Target, orotate phosphoribosyltransferase from Rhizobium meliloti: MFSNAFTDKAVMAELVAKMLWEIKAVHFRADEPYRLASGMASPVYIDCRKLVSYPRIRSAVMDFAAATILREAGFEQFDVVAGGETAGIPFAAMLAERLGLPMIYVRKAPKGHGRNAQIEGYMPEGARVLVIEDLTTAGGSMFKFIDAIRAAGGVVEHGIALFYYDIFPEARGNMKSKGVDLHYIATWRNVLAVARELALFDEKTLNEVEAFLNAPLDWSGRNGGVRALAVQ

Starting minibinder, 74 residues: MRKLSPEEQKAIVRKFKNYLNLLFFFARAAGDYESIREAKALYEEAERLLAAGDPALQGVIKDMRDFMKRFLGQ

Modelled complex:
């Protein structure tokens, strides 16, 4: 009975990475790097929002998200699921449905004054809120939503991302120091491992991507991007 | 386990119902038909006792929570 009820984390990560390749949500481009909003040059790019258009893959990913949070945080740990405006909203709805929980979402900007100005839906005082995003790089955007929820009287100790960059080694420790355990399904290393397994790119490209994942700011600086982040 | 109100009991039974499809999917993938049978039996008994207003429901909810801890490895 032990461990046979949920798919192992490594297996879910591999399956989601394969799904992300299949729907072309992930891209490698080492010779003409992407420019991220942060100013970083990156040989990788992901658009998790593509998931909303693929019902079967989306359903599997959301089942894996529910399994991950139940396995890692436990049964009966949450009162409310929250998504951030805009991309987090559909995923919060689908996760809340699977967990049998109320949903709220958090606006990017207040709709007025008051501590509830960024909250849409109903959140009781002291509610234990699970925050979901489709993607997080280092937790910065997730914490903007967490701060709004906490200001409105919610308790946030857990966040979940469908995809986590996992390229900044201090990021999870920083989130933990602010009282949040980050849960996730897949990372760039899972996406890279699948690309190697399926021989999707030449070795030069795969090695450049791996170099980026190991030292992203150094790679960025060598490729015309920023070498330091102003804000995380 | 502290004594639960009727509304708390109903909420817990509904949460367990919501999880059943997820439980069955992963248990079938692992070939764990014993867990499927146990989850189904616990839910059916909980629903029967809830409908009857039977005080024995408190004990079945404890069994459901114990099952979930074992199933999740906690």
């Amino acid at each position: 009975m032990f461990s046979n009820a949920f798919t192992d984390k490594a297996v879910m990560a591999e399956l989601v990475a394969k799904m992300l390749w299949e729907i072309k949500a992930v891209h490698f481009r080492a010779d003409e790097p992407y420019r991220l909003a942060s100013g970083m040059a990156s040989p990788v790019y992901i658009d998790c929002r593509k998931l909303v258009s693929y019902p079967r893959i989306r359903s599997a990913v959301m089942d894996f998200a529910a399994a991950t949070i139940l396995r890692e945080a436990g049964f009966e740990q949450f009162d409310v699921v929250a998504g951030g405006e805009t991309a987090g909203i559909p995923f919060a709805a689908m996760l809340a449905e699977r967990l049998g929980l109320p949903m709220i979402y958090v606006r990017k900007a207040p709709k007025g004054h008051g501590r509830n100005a960024q909250i849409e839906g109903y959140m009781p005082e002291g509610a234990r809120v699970l925050v979901i995003e489709d993607l997080t790089t280092a937790g910065g955007s997730m914490f903007k939503f967490i701060d709004a929820i906490r200001a409105a009287g919610g308790v946030v100790e857990h966040g979940i991302a469908l995809f986590y960059y996992d390229i900044f080694p201090e990021a999870r420790g920083n989130m933990k120091s602010k009282g949040v355990d980050l849960h996730y399904i897949a990372t760039w290393r899972n996406v890279l491992a699948v690309a190697r397994e399926l021989a999707l790119f030449d070795e030069k490209t795969l090695n450049e991507v791996e170099a980026f994942l190991n030292a992203p700011l150094d790679w960025s600086g060598r490729n015309g991007g920023v070498r330091a982040l102003a804000v995380q | 386990m502290r004594k639960l109100s009727p509304e708390e009991q109903k909420a817990i039974v509904r949460k367990f119902k919501n999880y059943l499809n997820l439980l069955f999917f992963f248990a079938r993938a692992a070939g764990d038909y014993e867990s499927i049978r146990e989850a189904k039996a616990l839910y059916e008994e909980a629903e029967r006792l809830l409908a009857a207003g039977d005080p024995a429901l408190q004990g079945v909810i404890k069994d459901m929570r114990d099952f979930m801890k074992r199933f999740l490895g906690q």

The site combines the target's N-terminal loop around F6, a helical surface bearing F64, A66, A67 and L70, and a loop carrying F75. Charged target residues D63, E76, D79 and R98 accompany this nonpolar patch, which the binder meets with helices 1 and 3. All structures and binding changes here are computed predictions, not measurements.

The first mutant is M68->A, in helix 3, where methionine rests on target F75. The binder bearing it is predicted to engage the target about as tightly as the starting design, which remains the parent sequence. Alanine still reaches target F75, so the long side chain seems dispensable.

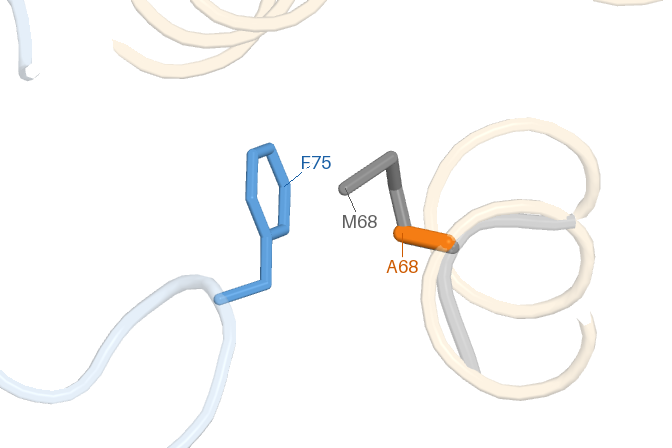
M68->A beside target F75, with the old side chain gray, the new one orange and target residues blue. In every panel, a dashed line is a polar contact in that particular model; the text counts only contacts that most of the models share.

Y19->R + A30->G + R65->E + L72->F spans both contact helices. Y19 and L72 share target L70 and F75, A30 grazes target A5, and R65 forms a salt bridge with target E76. The prediction versus the parent sequence: weaker. No reliable binding mode emerges, perhaps because arginine enters a nonpolar patch and glutamate faces another acid.

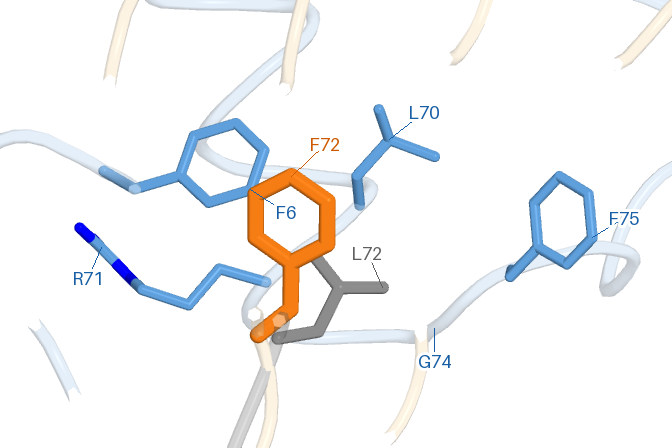
L72->F laid onto the earlier pose, near target F6, L70 and F75.

Y19->R + L22->I + L72->F + Q74->R repeats two of those swaps. It also alters L22, which sits against target F6, D63 and A66, and the terminal Q74, which hydrogen-bonds to the backbone of target L70 and R71. The combination is a predicted setback. Its placement is uncertain, and no single swap can be blamed.

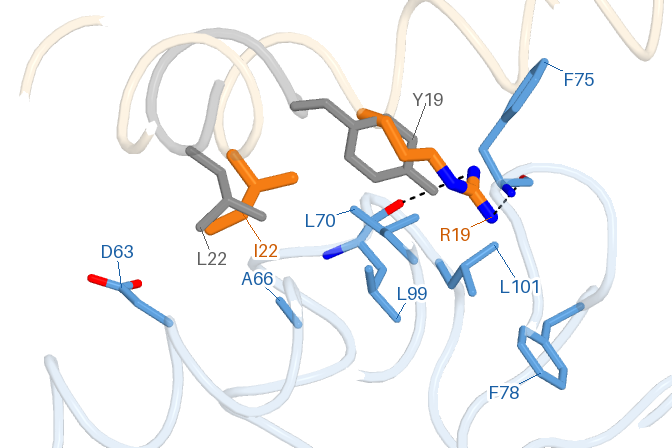
Y19->R and L22->I near target D63, A66, L70 and F75.

Q74->Y alone replaces that hydrogen-bonding glutamine. When it is introduced into the parent sequence, predicted binding is weakened. The binder has no dependable placement; a bulky ring may be unable to reproduce the amide's backbone contacts.

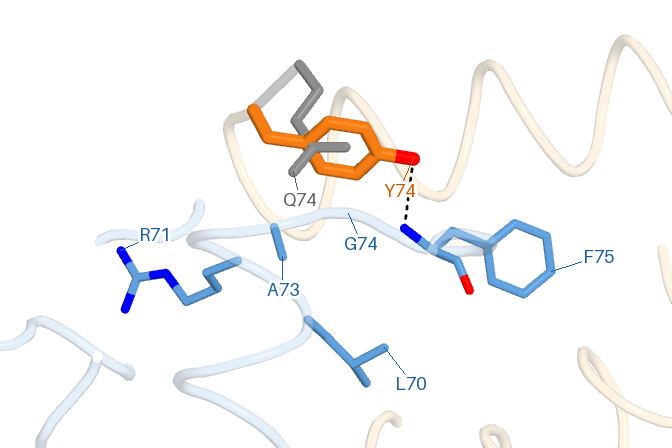
Q74->Y beside target L70 and R71.

R65->L replaces the helix 3 partner of target E76. With it, the modelled binder appears to bind less tightly. The new contacts are unresolved, but leucine cannot form a salt bridge, a plausible reason for the loss.

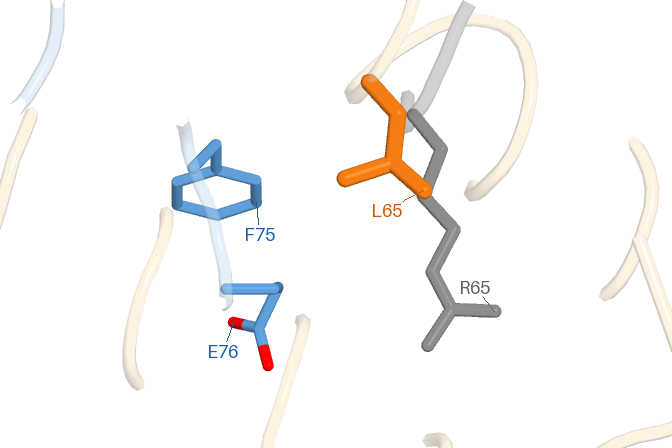
R65->L beside target F75 and E76.

Y19->F + F25->K changes helix 1, where Y19 touches target L70, F75 and L99 and F25 has no consistent partner. This mutant is predicted to engage the target far more tightly and becomes the parent sequence. K25 forms a salt bridge with target D63, despite the like charge of target R98 nearby. F19 keeps target L70, and binder F26 gains target M12. Both the new charge pair and the removal of a hydroxyl from nonpolar surroundings could contribute.

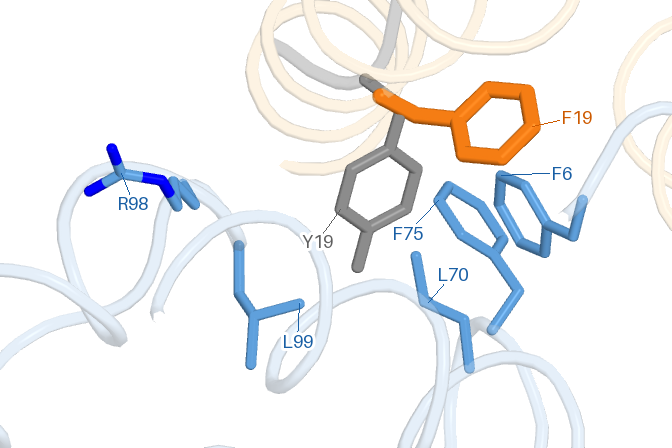
Y19->F among target F6, L70, F75 and L99.

L22->F enlarges the helix 1 residue lying on target F6, D63 and A66. The prediction versus the parent sequence: much weaker. The ring reaches target A67 and L70, but binder F26 loses target M12 and F64, suggesting that extra bulk unseats this neighbor.

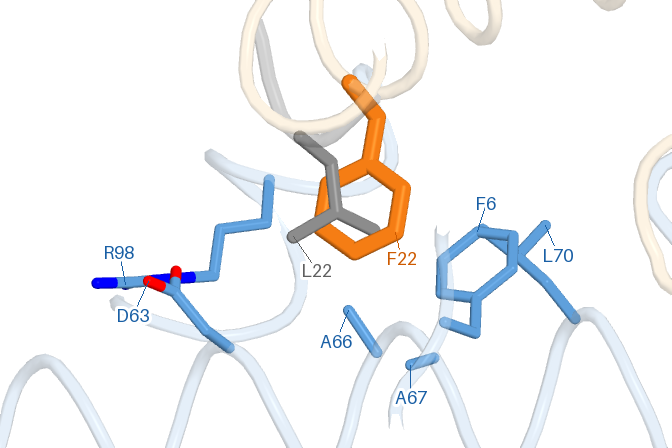
L22->F among target F6, A66, A67 and L70.

L22->K puts a charge in place of the same leucine. It is expected to be a large setback. No trustworthy pose results, probably because burying lysine in this mostly nonpolar spot is costly, even with target D63 close by.

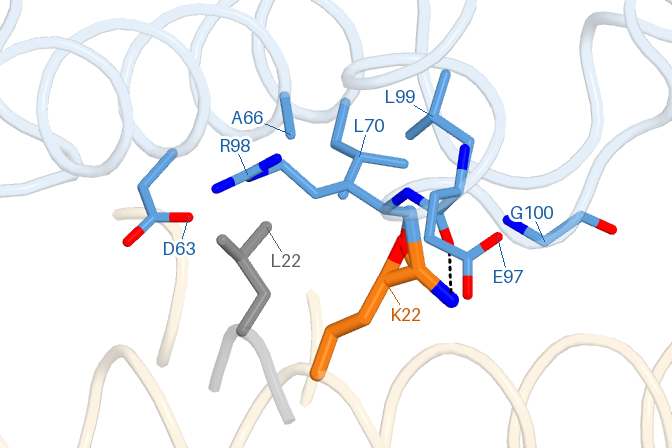
L22->K near target D63, A66, L70 and R98.

Next is N18->W + A27->M + R65->H + R70->K. N18 hydrogen-bonds to the backbone of target E97, A27 brushes target A5, R65 pairs with target E76, and R70 touches target F2. When these swaps are introduced, predicted binding is greatly weakened. W18 lies against target E97 and G100 without the hydrogen bond, H65 only grazes target F75, and M27 and K70 hold no lasting contact. The lost polar interactions may explain part of the drop.

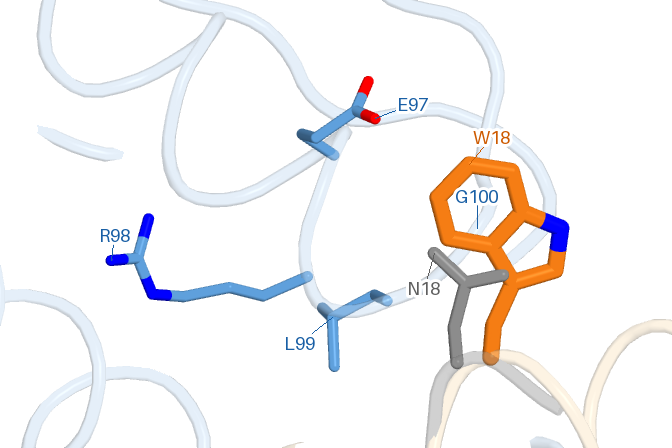
N18->W beside target E97 and G100.

F71->V shrinks a helix 3 residue resting on target A5 and F6. With it, the modelled binder appears to bind more tightly, and the swap is carried forward. Valine keeps target F6, while binder F19 gains target F75 and binder L23 gains target F6. The smaller residue may let helix 1 settle closer.

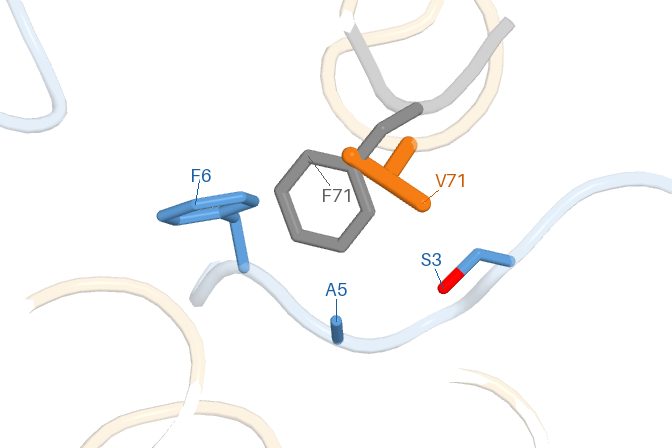
F71->V near target S3, A5 and F6.

L23->P replaces the leucine now touching target F6. The binder bearing it is predicted to engage the target far less tightly than the parent sequence does. Proline makes no stable contact, and binder N18, F19 and F26 each lose a partner. Lacking a backbone amide hydrogen, proline probably distorts helix 1.

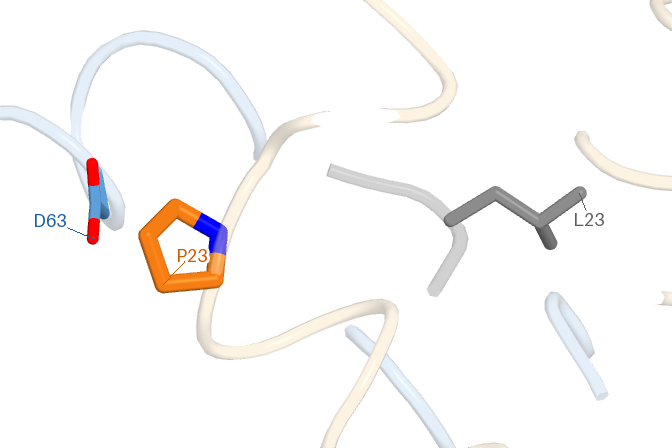
L23->P near target D63, with the old binder laid onto the new pose.

In L23->W + A27->I + M68->W + V71->T, the outgoing L23 and V71 touch target F6, A27 skims target A5, and M68 meets target F75. The prediction versus the parent sequence: much weaker. The complex cannot be placed with confidence; two tryptophans may overcrowd the interface.

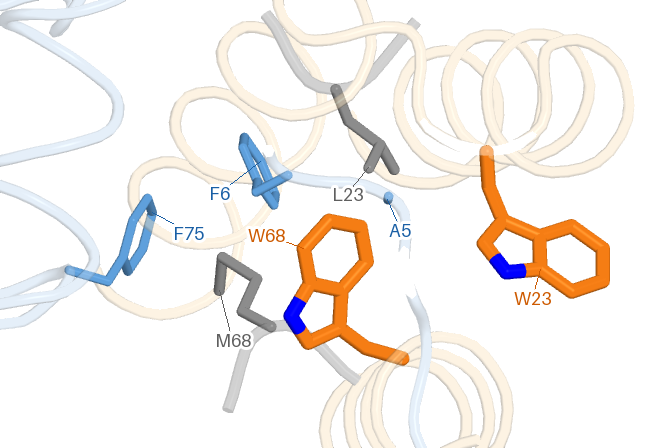
L23->W and M68->W laid onto the earlier pose, near target A5, F6 and F75.

N18->G + A27->G + M68->A + V71->F revisits three of those positions, along with N18, which lies on target L99 and G100. It is a predicted improvement and becomes the parent sequence. F71 contacts target N4, A5 and F6, and its backbone hydrogen-bonds to that N4. A68 keeps target F75, the glycines hardly touch the target, and binder I12 and K15 gain target E76. Valine was favored at 71 earlier, so trimming the other side chains may allow a fit that suits the ring, though the swaps' effects cannot be separated.

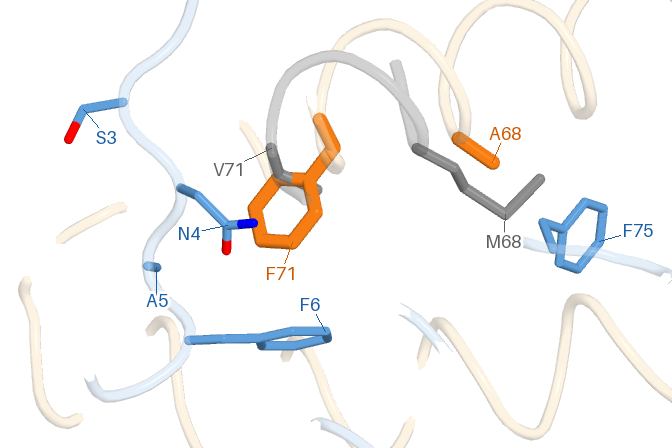
V71->F and M68->A near target N4, A5, F6 and F75.

L22->I moves the branch point of the side chain facing target F6, D63 and A66. When it is introduced, predicted binding is essentially unchanged, and leucine stays. Isoleucine trades target D63 for target A67, L70 and R98, while binder F71 loses its hydrogen bond. Similar size and hydrophobicity probably explain the tolerance.

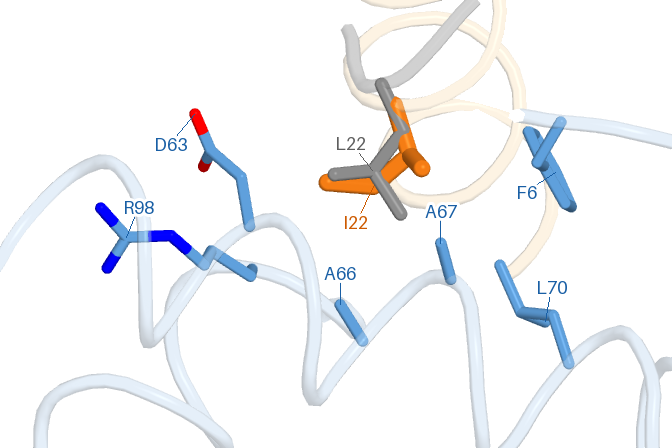
L22->I among target F6, A66, A67 and L70.

F19->L + F26->K + D32->M + R65->H removes the F26 ring from among target F6, T7, M12, D63, F64 and A67. Of the others, F19 touches target F6 and L70, loop residue D32 touches target A5, and R65 pairs with target E76. With these swaps, the modelled binder appears to bind less tightly. K26 keeps only target D63, forming a salt bridge, L19 and M32 make glancing contacts, and H65 meets target E76 without a bridge. The new charge pair seemingly cannot repay these losses.

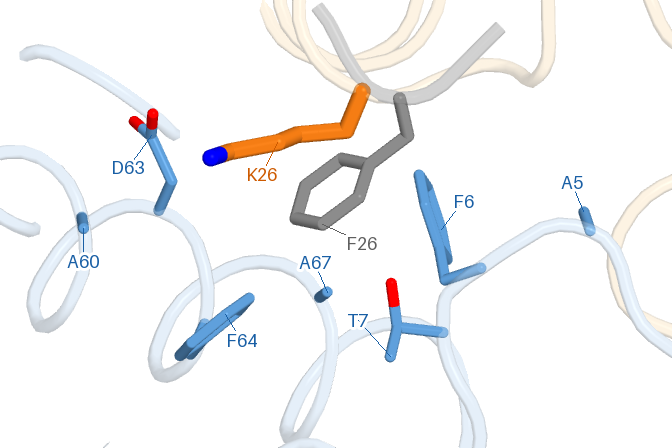
F26->K among target F6, T7, D63 and F64.

F16->N + F26->W + R65->M + F71->Q alters that same pocket residue and the partner of target E76, plus F16 on target F75 and F71 on the target's N-terminal loop. This mutant is predicted to engage the target far less tightly than the parent sequence does. Its pose is unreliable; replacing two rings with polar amides may strip away packing, and tryptophan may overfill the pocket.

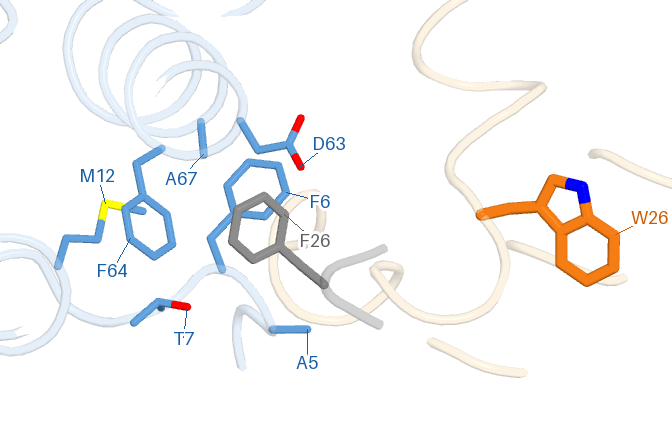
F26->W laid onto the earlier pose, near target F6, M12 and F64.

In K15->Q + L22->Y + E34->R + L72->Y, the outgoing K15 pairs with target D79 and hydrogen-bonds to the backbone of target F78. Both leucines touch target F6, while E34 in helix 2 has no regular partner. The prediction versus the parent sequence: weaker. Q15 retains only target L101, Y22 lies on target A67 and L70, and binder F26 loses target F6. Y72 hydrogen-bonds to the backbone of target L70 and F75, apparently too little compensation.

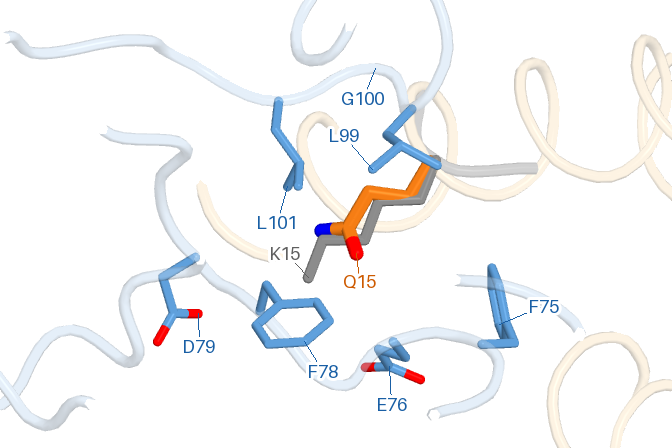
K15->Q near target F78, D79 and L101.

F26->V + R70->Y changes the pocket-filling ring and a helix 3 arginine that just brushes target M1 and F2. The pair is a predicted setback. V26 gains backbone hydrogen bonding with target T7 but no longer reaches target M12 or A67, and Y70 finds no steady partner. An underfilled pocket is the likelier cause.

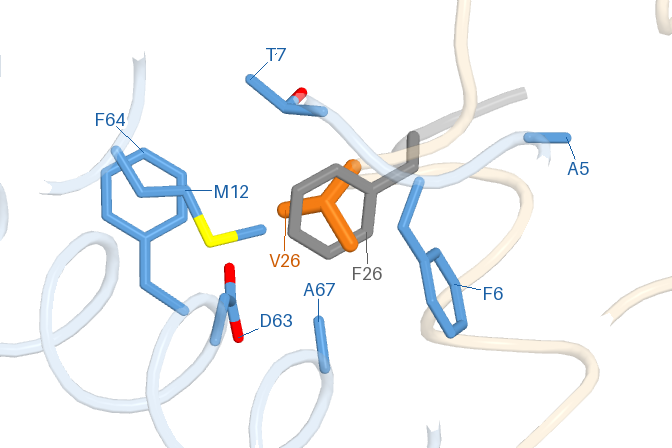
F26->V among target F6, T7, M12 and A67.

The best design overall is the start with N18->G + Y19->F + F25->K + A27->G + M68->A. It has a confidently modelled interface and far stronger predicted binding than the start.

Its sequence: MRKLSPEEQKAIVRKFKGFLNLLFKFGRAAGDYESIREAKALYEEAERLLAAGDPALQGVIKDMRDFAKRFLGQ

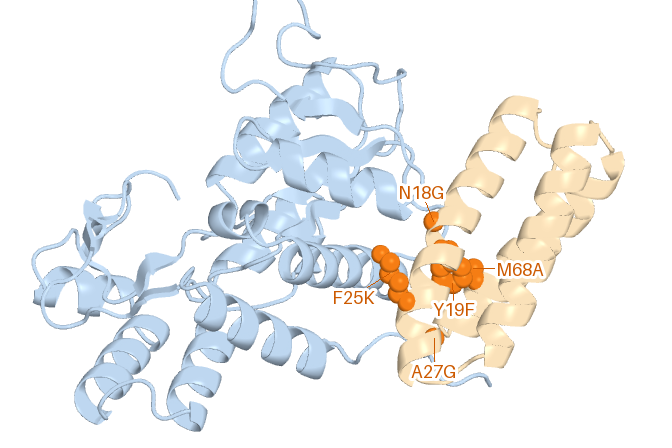
The final complex, target pale blue and binder pale orange, with side chains that differ from the start as orange spheres.

The predictions favor a nonpolar binder face with closely matched side-chain sizes. Phenylalanine at 26 fills the pocket by target F6, M12 and F64, with leucine or isoleucine beside it at 22. Binder F19 and L72 cover target F6 and L70, and F16 covers target F75. Alanine suffices at 68, and position 71 takes valine or phenylalanine depending on the surrounding sequence.

Around that face, the favored binder pairs positive charges with the target's acids: K15 with target D79, K25 with target D63 and R65 with target E76. Its terminal Q74 hydrogen-bonds to the target backbone. Single swaps argue against a ring or lysine at 22, proline at 23, leucine at 65 and tyrosine at 74. Combined swaps suggest, less directly, avoiding arginine at 19, replacements for F26 or K15, and added bulk at 18, 23, 27 and 68.